# Tuning a minibinder against tRNA wybutosine-synthesizing protein 3 homolog

## The starting design

The starting design was a 63-residue minibinder that laid a strand and a helix against tRNA wybutosine-synthesizing protein 3 homolog from leafhoppers (Cicadellidae).

Target, possibly a single domain: MVLKFEPFILHVQCQDVHAAKEMQNCALAAGFRNSGSVFGRGGNITFAVRGTHGLEVPLSDEAGLLVTEDYIRYIVDKANSKMCENMRKIEKFSRAVHNLKRNEIHQRLKH

Starting binder: MYRFRAIFRITLESDDPDELAEVAPLVESLLRENPAARRLSPVERAADPDGPRVYRIEFVVEL

Binder Arg9, Thr11 and Asp13's starting counterpart, Glu13, formed backbone hydrogen bonds with target Glu6, Lys4 and Val2, pairing strand with strand. Along that binder strand, Phe4, Phe8, Ile10 and Leu12 met largely hydrophobic surface. On the binder's first helix, Leu26, Val27, Leu30 and Leu31 leaned against the target helix carrying Ile72 and Val76.

Nothing here was measured experimentally; structures and binding effects are computational predictions. Each round mutated the binder and was compared with the running best.

## Round 1: leucine 12 to arginine, glutamate 19 to aspartate

Predicted binding was far weaker. Binder Leu12 had rested on target Leu3, while binder Glu19 touched target Met1 and hydrogen-bonded to Ser60. The mutant could not be placed reliably, so its contacts are unknown. A charge at a hydrophobic strand position is a plausible cause.

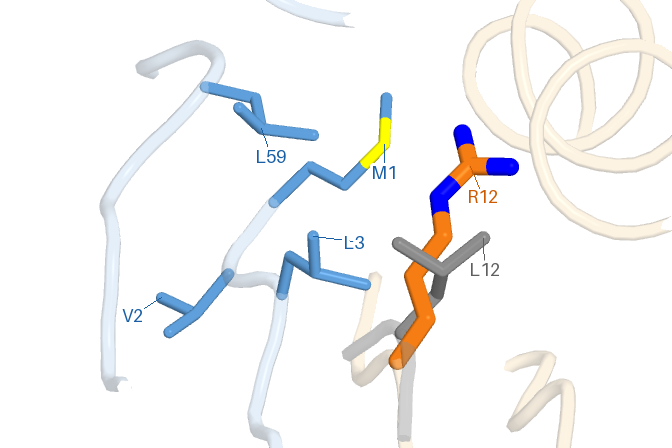
Leucine 12 to arginine near target Met1 and Leu3, with the old side chain gray, the new one orange and target residues blue. The close-ups each come from a single predicted structure, whose polar contacts are dashed; the description keeps to bonds found in a majority of the models.

## Round 2: phenylalanine 4 to leucine, alanine 6 to isoleucine, arginine 9 to lysine

These strand mutations were predicted to be tolerated, with no clear gain, and were not kept. Binder Leu4 only grazed the target patch around Leu10 and Phe93 that phenylalanine had covered. Binder Ile6 traded target Phe8 for Met87 and Ile90, and binder Lys9 added a salt bridge to target Glu6. Gains and losses may have cancelled.

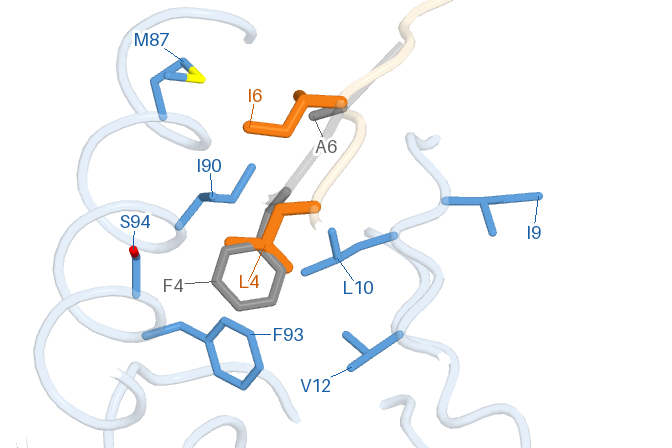
Phenylalanine 4 to leucine and alanine 6 to isoleucine, with target Leu10, Met87, Ile90 and Phe93.

## Round 3: glutamate 19 to arginine, leucine 20 to aspartate, leucine 31 to glutamate

The variant underperformed in silico and had no dependable pose. In the binder's helix, Glu19 and Leu20 had contacted target Met1, and Leu31 had contacted target Val76. Charged replacements for both leucines probably suited these nonpolar partners poorly.

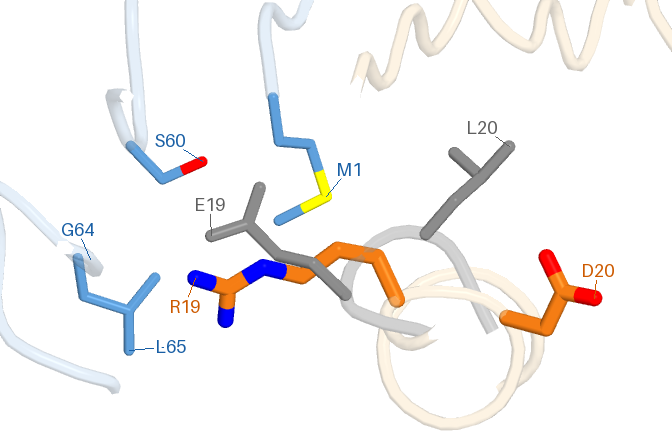
Glutamate 19 to arginine and leucine 20 to aspartate, with target Met1, Ser60 and Leu65.

## Round 4: glutamate 19 to methionine, valine 27 to tryptophan

This pair came out behind in the prediction, its placement uncertain. Methionine is a poor substitute for binder Glu19 in hydrogen bonding to target Ser60, and tryptophan may have been too bulky where binder Val27 met target Val76.

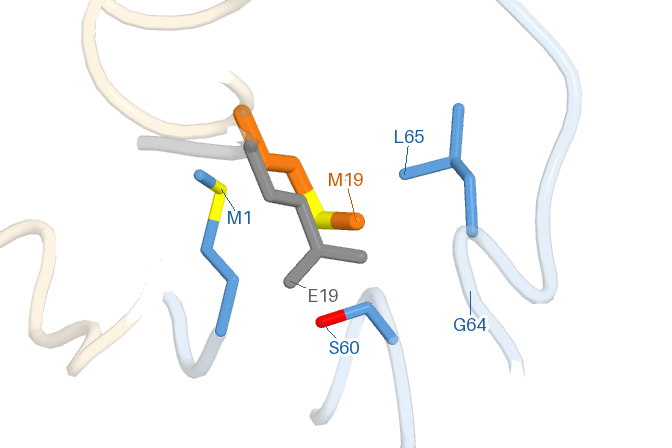
Glutamate 19 to methionine, with target Met1, Ser60 and Leu65.

## Round 5: phenylalanine 4 to leucine, leucine 12 to glutamine, leucine 20 to glutamate

Together these were expected to reduce affinity sharply. No trustworthy pose emerged. The mutations shrank the binder side chain facing target Phe93 and made those facing target Leu3 and Met1 polar, perhaps loosening both ends of the paired strand.

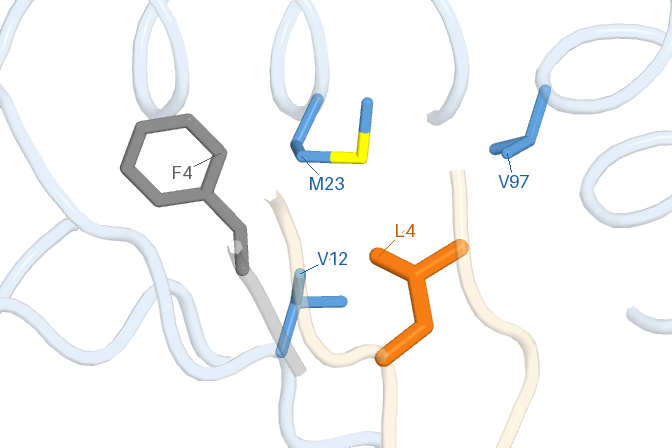
Phenylalanine 4 to leucine, with the old binder overlaid on the new pose beside target Val12, Met23 and Val97.

## Round 6: arginine 5 to leucine, leucine 12 to serine

Predicted binding weakened, leaving the starting design as the running best. Binder Arg5 had only brushed target Ile9 and Leu10, so losing the packing of binder Leu12 on target Leu3 seems the likelier cause. The new pose was too uncertain to check this.

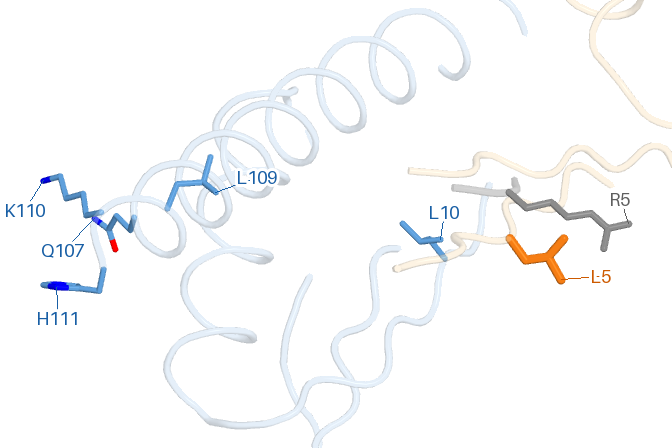
Arginine 5 to leucine, with target Leu10, Gln107 and Leu109.

## Round 7: tyrosine 2 to proline, arginine 3 to proline, glutamate 19 to aspartate

This combination came out ahead in the prediction and became the running best. Binder Tyr2 had touched target Val97, whereas neither loop proline made lasting contact. Binder Asp19 retained target Met1 and Ser60. Elsewhere, binder Phe4 exchanged target Val12 for Ile90, and binder Asn34 lost its hydrogen bond to target Asn80.

These contacts do not explain the gain. Proline restricts backbone motion and may have steadied the loop entering the strand.

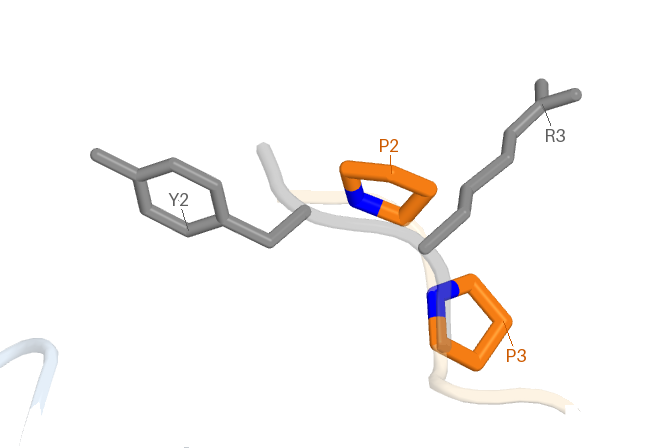
Tyrosine 2 to proline and arginine 3 to proline, with the old binder overlaid on the new pose and no target residue near enough to draw.

## Round 8: alanine 6 to proline, phenylalanine 8 to glutamine

The pair was predicted to be damaging. Binder Phe8 had nestled among target Phe5, Phe8, Met83 and Asn86. Glutamine hydrogen-bonded to target Asn86 but lost target Phe8, while binder Pro6 touched target Phe8 and Ile90. Reduced aromatic packing, or proline's poor fit in a strand, could account for the result.

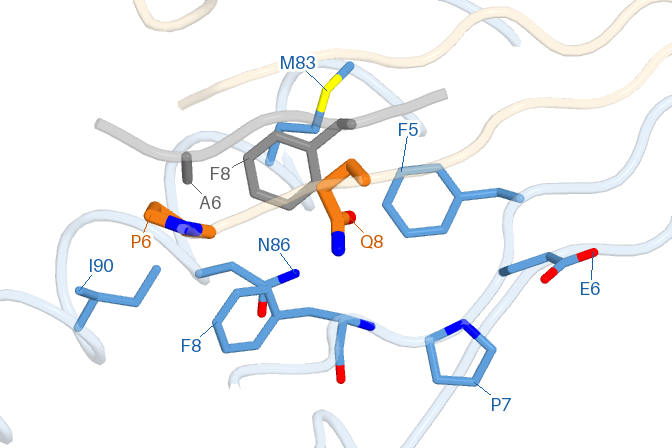
Phenylalanine 8 to glutamine and alanine 6 to proline, with target Phe5, Phe8, Asn86 and Ile90.

## Round 9: methionine 1 to serine, aspartate 19 to glutamate

Predicted binding was stronger, and both mutations were carried forward. Binder Ser1 only skimmed target His98, where methionine had packed. The restored binder Glu19 met target Met1 and Ser60 just as aspartate had. The contacts offer no clear reason for the improvement.

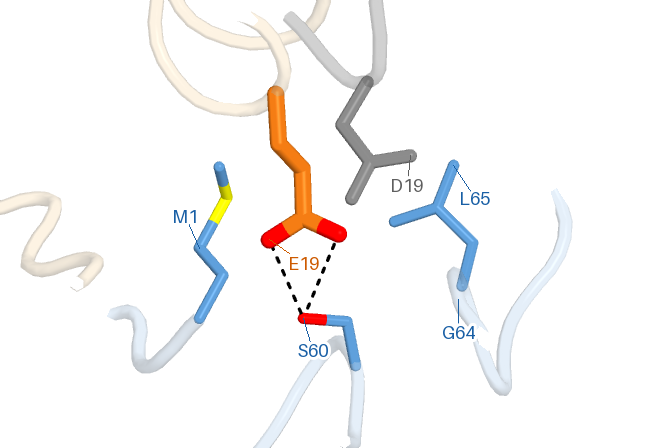
Aspartate 19 to glutamate, with target Met1 and Ser60.

## Round 10: glutamate 19 to tyrosine, leucine 26 to methionine

In silico, this variant underperformed. Binder Tyr19 hydrogen-bonded to the backbone of target Gly64 instead of to Ser60, and binder Leu20 lost target Met1. Binder Met26 retained target Glu69 and Ile72. The ring may have disturbed local packing, though neither mutation was tested alone.

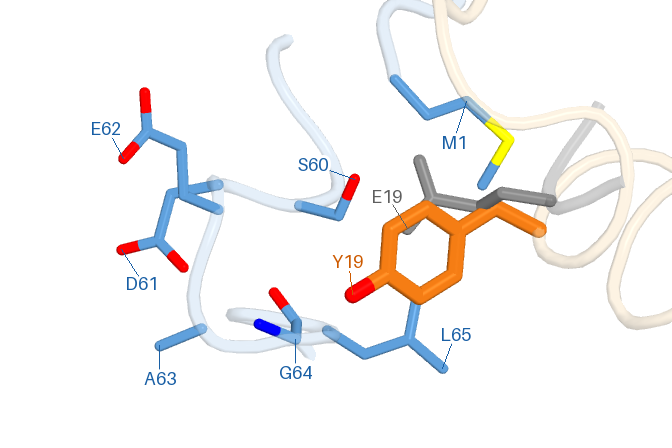
Glutamate 19 to tyrosine, with target Met1, Ser60 and Gly64.

## Round 11: glutamate 13 to aspartate, glutamate 33 to alanine

These mutations were expected to enhance affinity and joined the running best. Binder Asp13 kept the backbone bond to target Val2 and the salt bridge to target Lys4. Binder Glu33 had paired with target Arg73 but also sat near the negatively charged target Asp77; alanine gave up both interactions. Binder Ser1 gained a hydrogen bond to target Lys101.

Relief of charge repulsion may have helped, as may making the salt bridge with a shorter, less flexible acid.

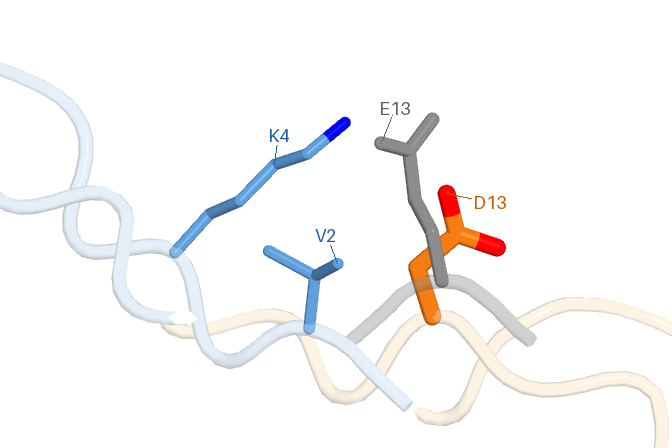
Glutamate 13 to aspartate, with target Val2 and Lys4.

## Round 12: phenylalanine 8 to tyrosine, leucine 26 to tyrosine, valine 27 to isoleucine

The prediction put this design far behind. Binder Tyr8 hydrogen-bonded to target Asn86 but lost target Phe5. On the binder's helix, Tyr26 lost target Arg73, and Ile27 moved from target Val76 to Leu3 and Ile72. Strand pairing lengthened, yet the salt bridge to target Lys4 disappeared. The larger side chains may have shifted the binder's seating.

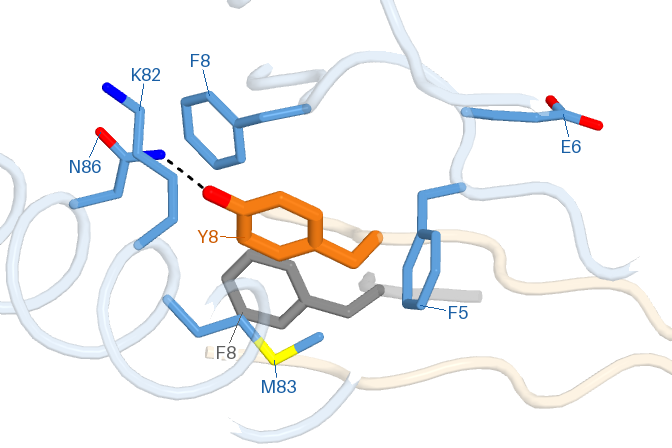
Phenylalanine 8 to tyrosine, with target Phe5, Phe8, Met83 and Asn86.

## Round 13: serine 1 to glycine, aspartate 13 to glutamate

Modelled binding was weaker. Binder Gly1 lost the hydrogen bond to target Lys101, and binder Phe4 slipped off target Phe93 and Val97. Binder Glu13 kept aspartate's bonds to target Val2 and Lys4. Loosening near the binder's amino terminus is one explanation, but the longer acid may also have contributed.

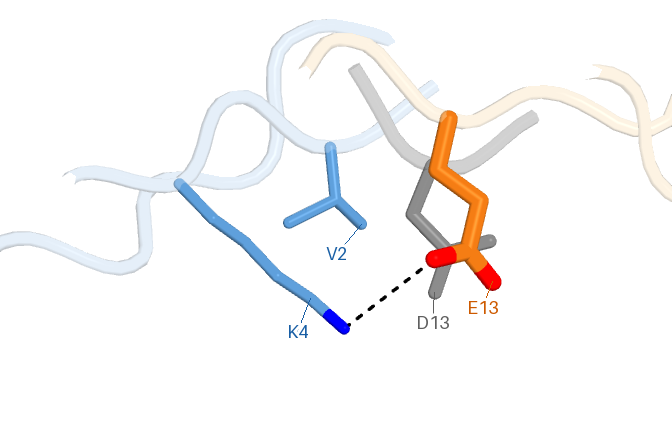
Aspartate 13 to glutamate, with target Val2 and Lys4.

## Round 14: alanine 6 to threonine, leucine 26 to phenylalanine, alanine 36 to leucine

This set was predicted to be severely damaging. Binder Thr6 moved from target Phe8 to Met87, and binder Leu36 from target Met87 to Cys84. Binder Phe26 kept leucine's partners, while binder Phe4 lost target Phe93 and Val97. Added bulk may have displaced contacts some distance away.

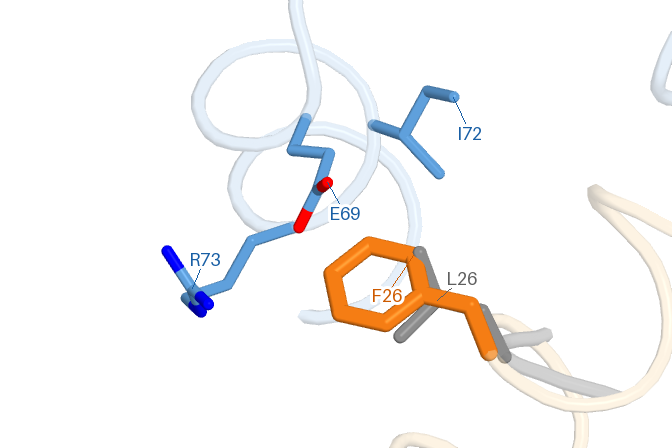
Leucine 26 to phenylalanine, with target Glu69, Ile72 and Arg73.

## Round 15: isoleucine 10 to valine, leucine 26 to tyrosine

The variant underperformed by a wide margin in silico. Binder Val10 still touched target Phe5, but binder Tyr26 lost target Arg73. As in round 12, strand pairing lengthened while binder position 8 lost target Phe5 and binder Asp13 lost its salt bridge. The repeated pattern casts suspicion on the shared tyrosine without isolating it.

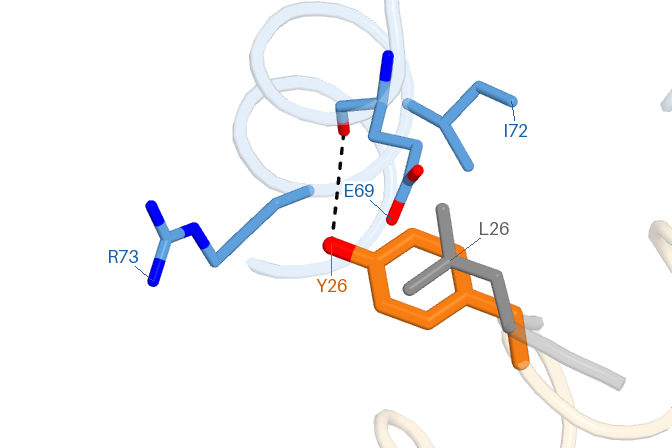
Leucine 26 to tyrosine, with target Glu69, Ile72 and Arg73.

## Round 16: phenylalanine 4 to leucine, isoleucine 10 to valine, leucine 40 to proline

A large drop in affinity was predicted. Binder Leu4 left the patch around target Phe93 for target Glu91, and binder Val10 switched from target Phe5 to Leu3. In the binder's loop, Pro40 gave up leucine's contact with target Met87. Trimming several hydrophobic contacts together probably unsettled the fit.

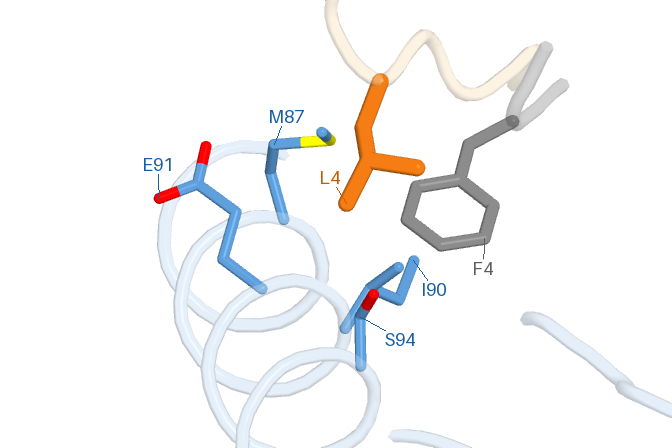
Phenylalanine 4 to leucine, with the old binder overlaid on the new pose beside target Ile90, Glu91 and Ser94.

## Round 17: phenylalanine 4 to isoleucine, arginine 39 to methionine

This pair came out behind in the prediction. Binder Ile4 held target Leu10 and Phe93 but no longer reached Ser94 or Val97. Binder Arg39 had lain against target Met87 and formed a salt bridge with target Glu91; methionine did neither. Either loss could have mattered.

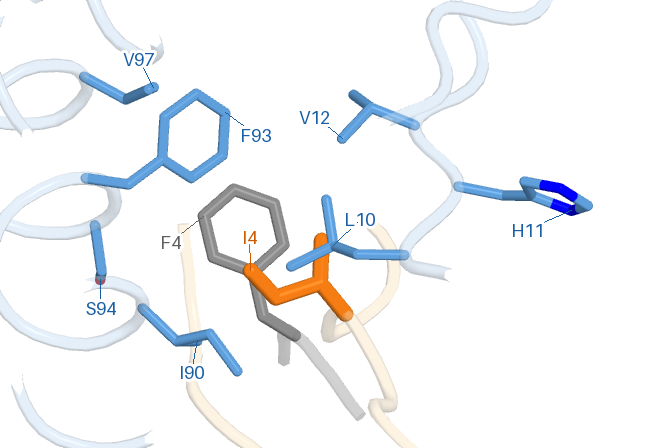
Phenylalanine 4 to isoleucine, with target Leu10, Phe93, Ser94 and Val97.

## Round 18: isoleucine 7 to valine, aspartate 13 to glutamate

Predicted binding was much weaker. Binder position 7 scarcely touched target Phe8 before or after, and binder Glu13 kept the bonds to target Val2 and Lys4. Elsewhere, binder Ile10 gained target Leu3 and Met83, while binder Ser1, Leu26 and Ala36 lost target Lys101, Arg73 and Met87, respectively. These shifts do not readily explain so large a drop.

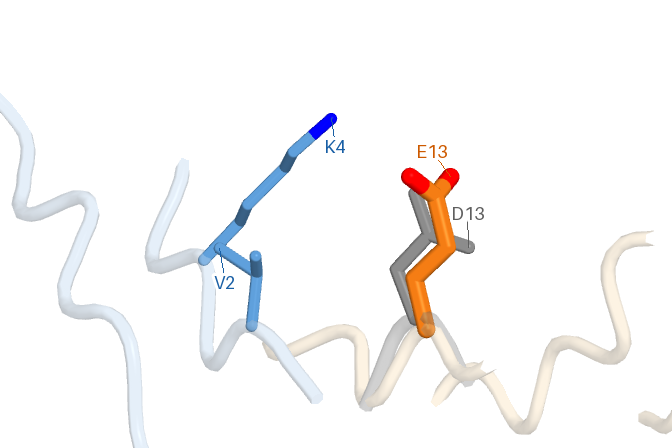
Aspartate 13 to glutamate beside target Val2 and Lys4.

## The final design

The overall best was the round 11 design, which came out far ahead of the start in the prediction. It carried methionine 1 to serine, tyrosine 2 to proline, arginine 3 to proline, glutamate 13 to aspartate and glutamate 33 to alanine. Position 19 had returned to glutamate.

Final binder: SPPFRAIFRITLDSDDPDELAEVAPLVESLLRANPAARRLSPVERAADPDGPRVYRIEFVVEL

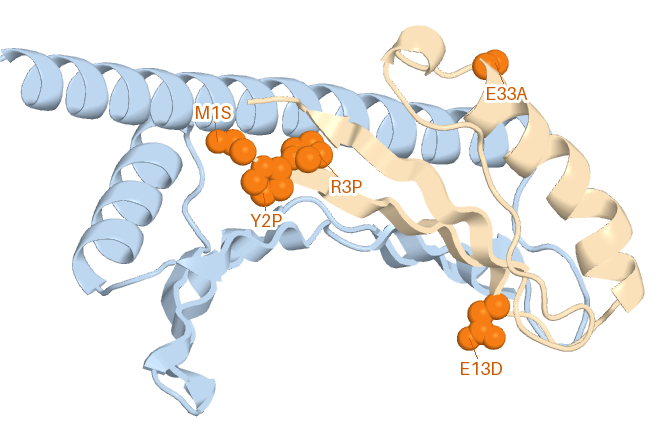
The final complex, with the target pale blue, the binder pale orange and side chains that differ from the start as orange spheres.

## What this target wants from a binder

The predictions favored a binder strand paired with target Val2, Lys4 and Glu6 and backed by hydrophobic side chains: binder Phe4 against target Leu10 and Phe93, binder Phe8 among target Phe5, Phe8 and Met83, and binder Leu12 on target Leu3. On the binder's helix, they favored aliphatic residues at positions 20, 23, 26, 27, 30 and 31, covering target Met1, Ile72 and Val76.

Around this core, the preferred design paired binder Asp13 with target Lys4, binder Glu19 with target Ser60, binder Arg39 with target Glu91 and binder Ser1 with target Lys101. It also had prolines at binder positions 2 and 3 and a neutral alanine at 33.

The predictions argued against polar or charged residues at binder positions 8, 12, 20 and 31, aromatic rings at 26 and 27, and a return to glutamate at 13. Shrinking binder Phe4 was tolerated only in a variant that added contacts through positions 6 and 9. Because every round combined mutations, each of these single-position preferences remains an inference.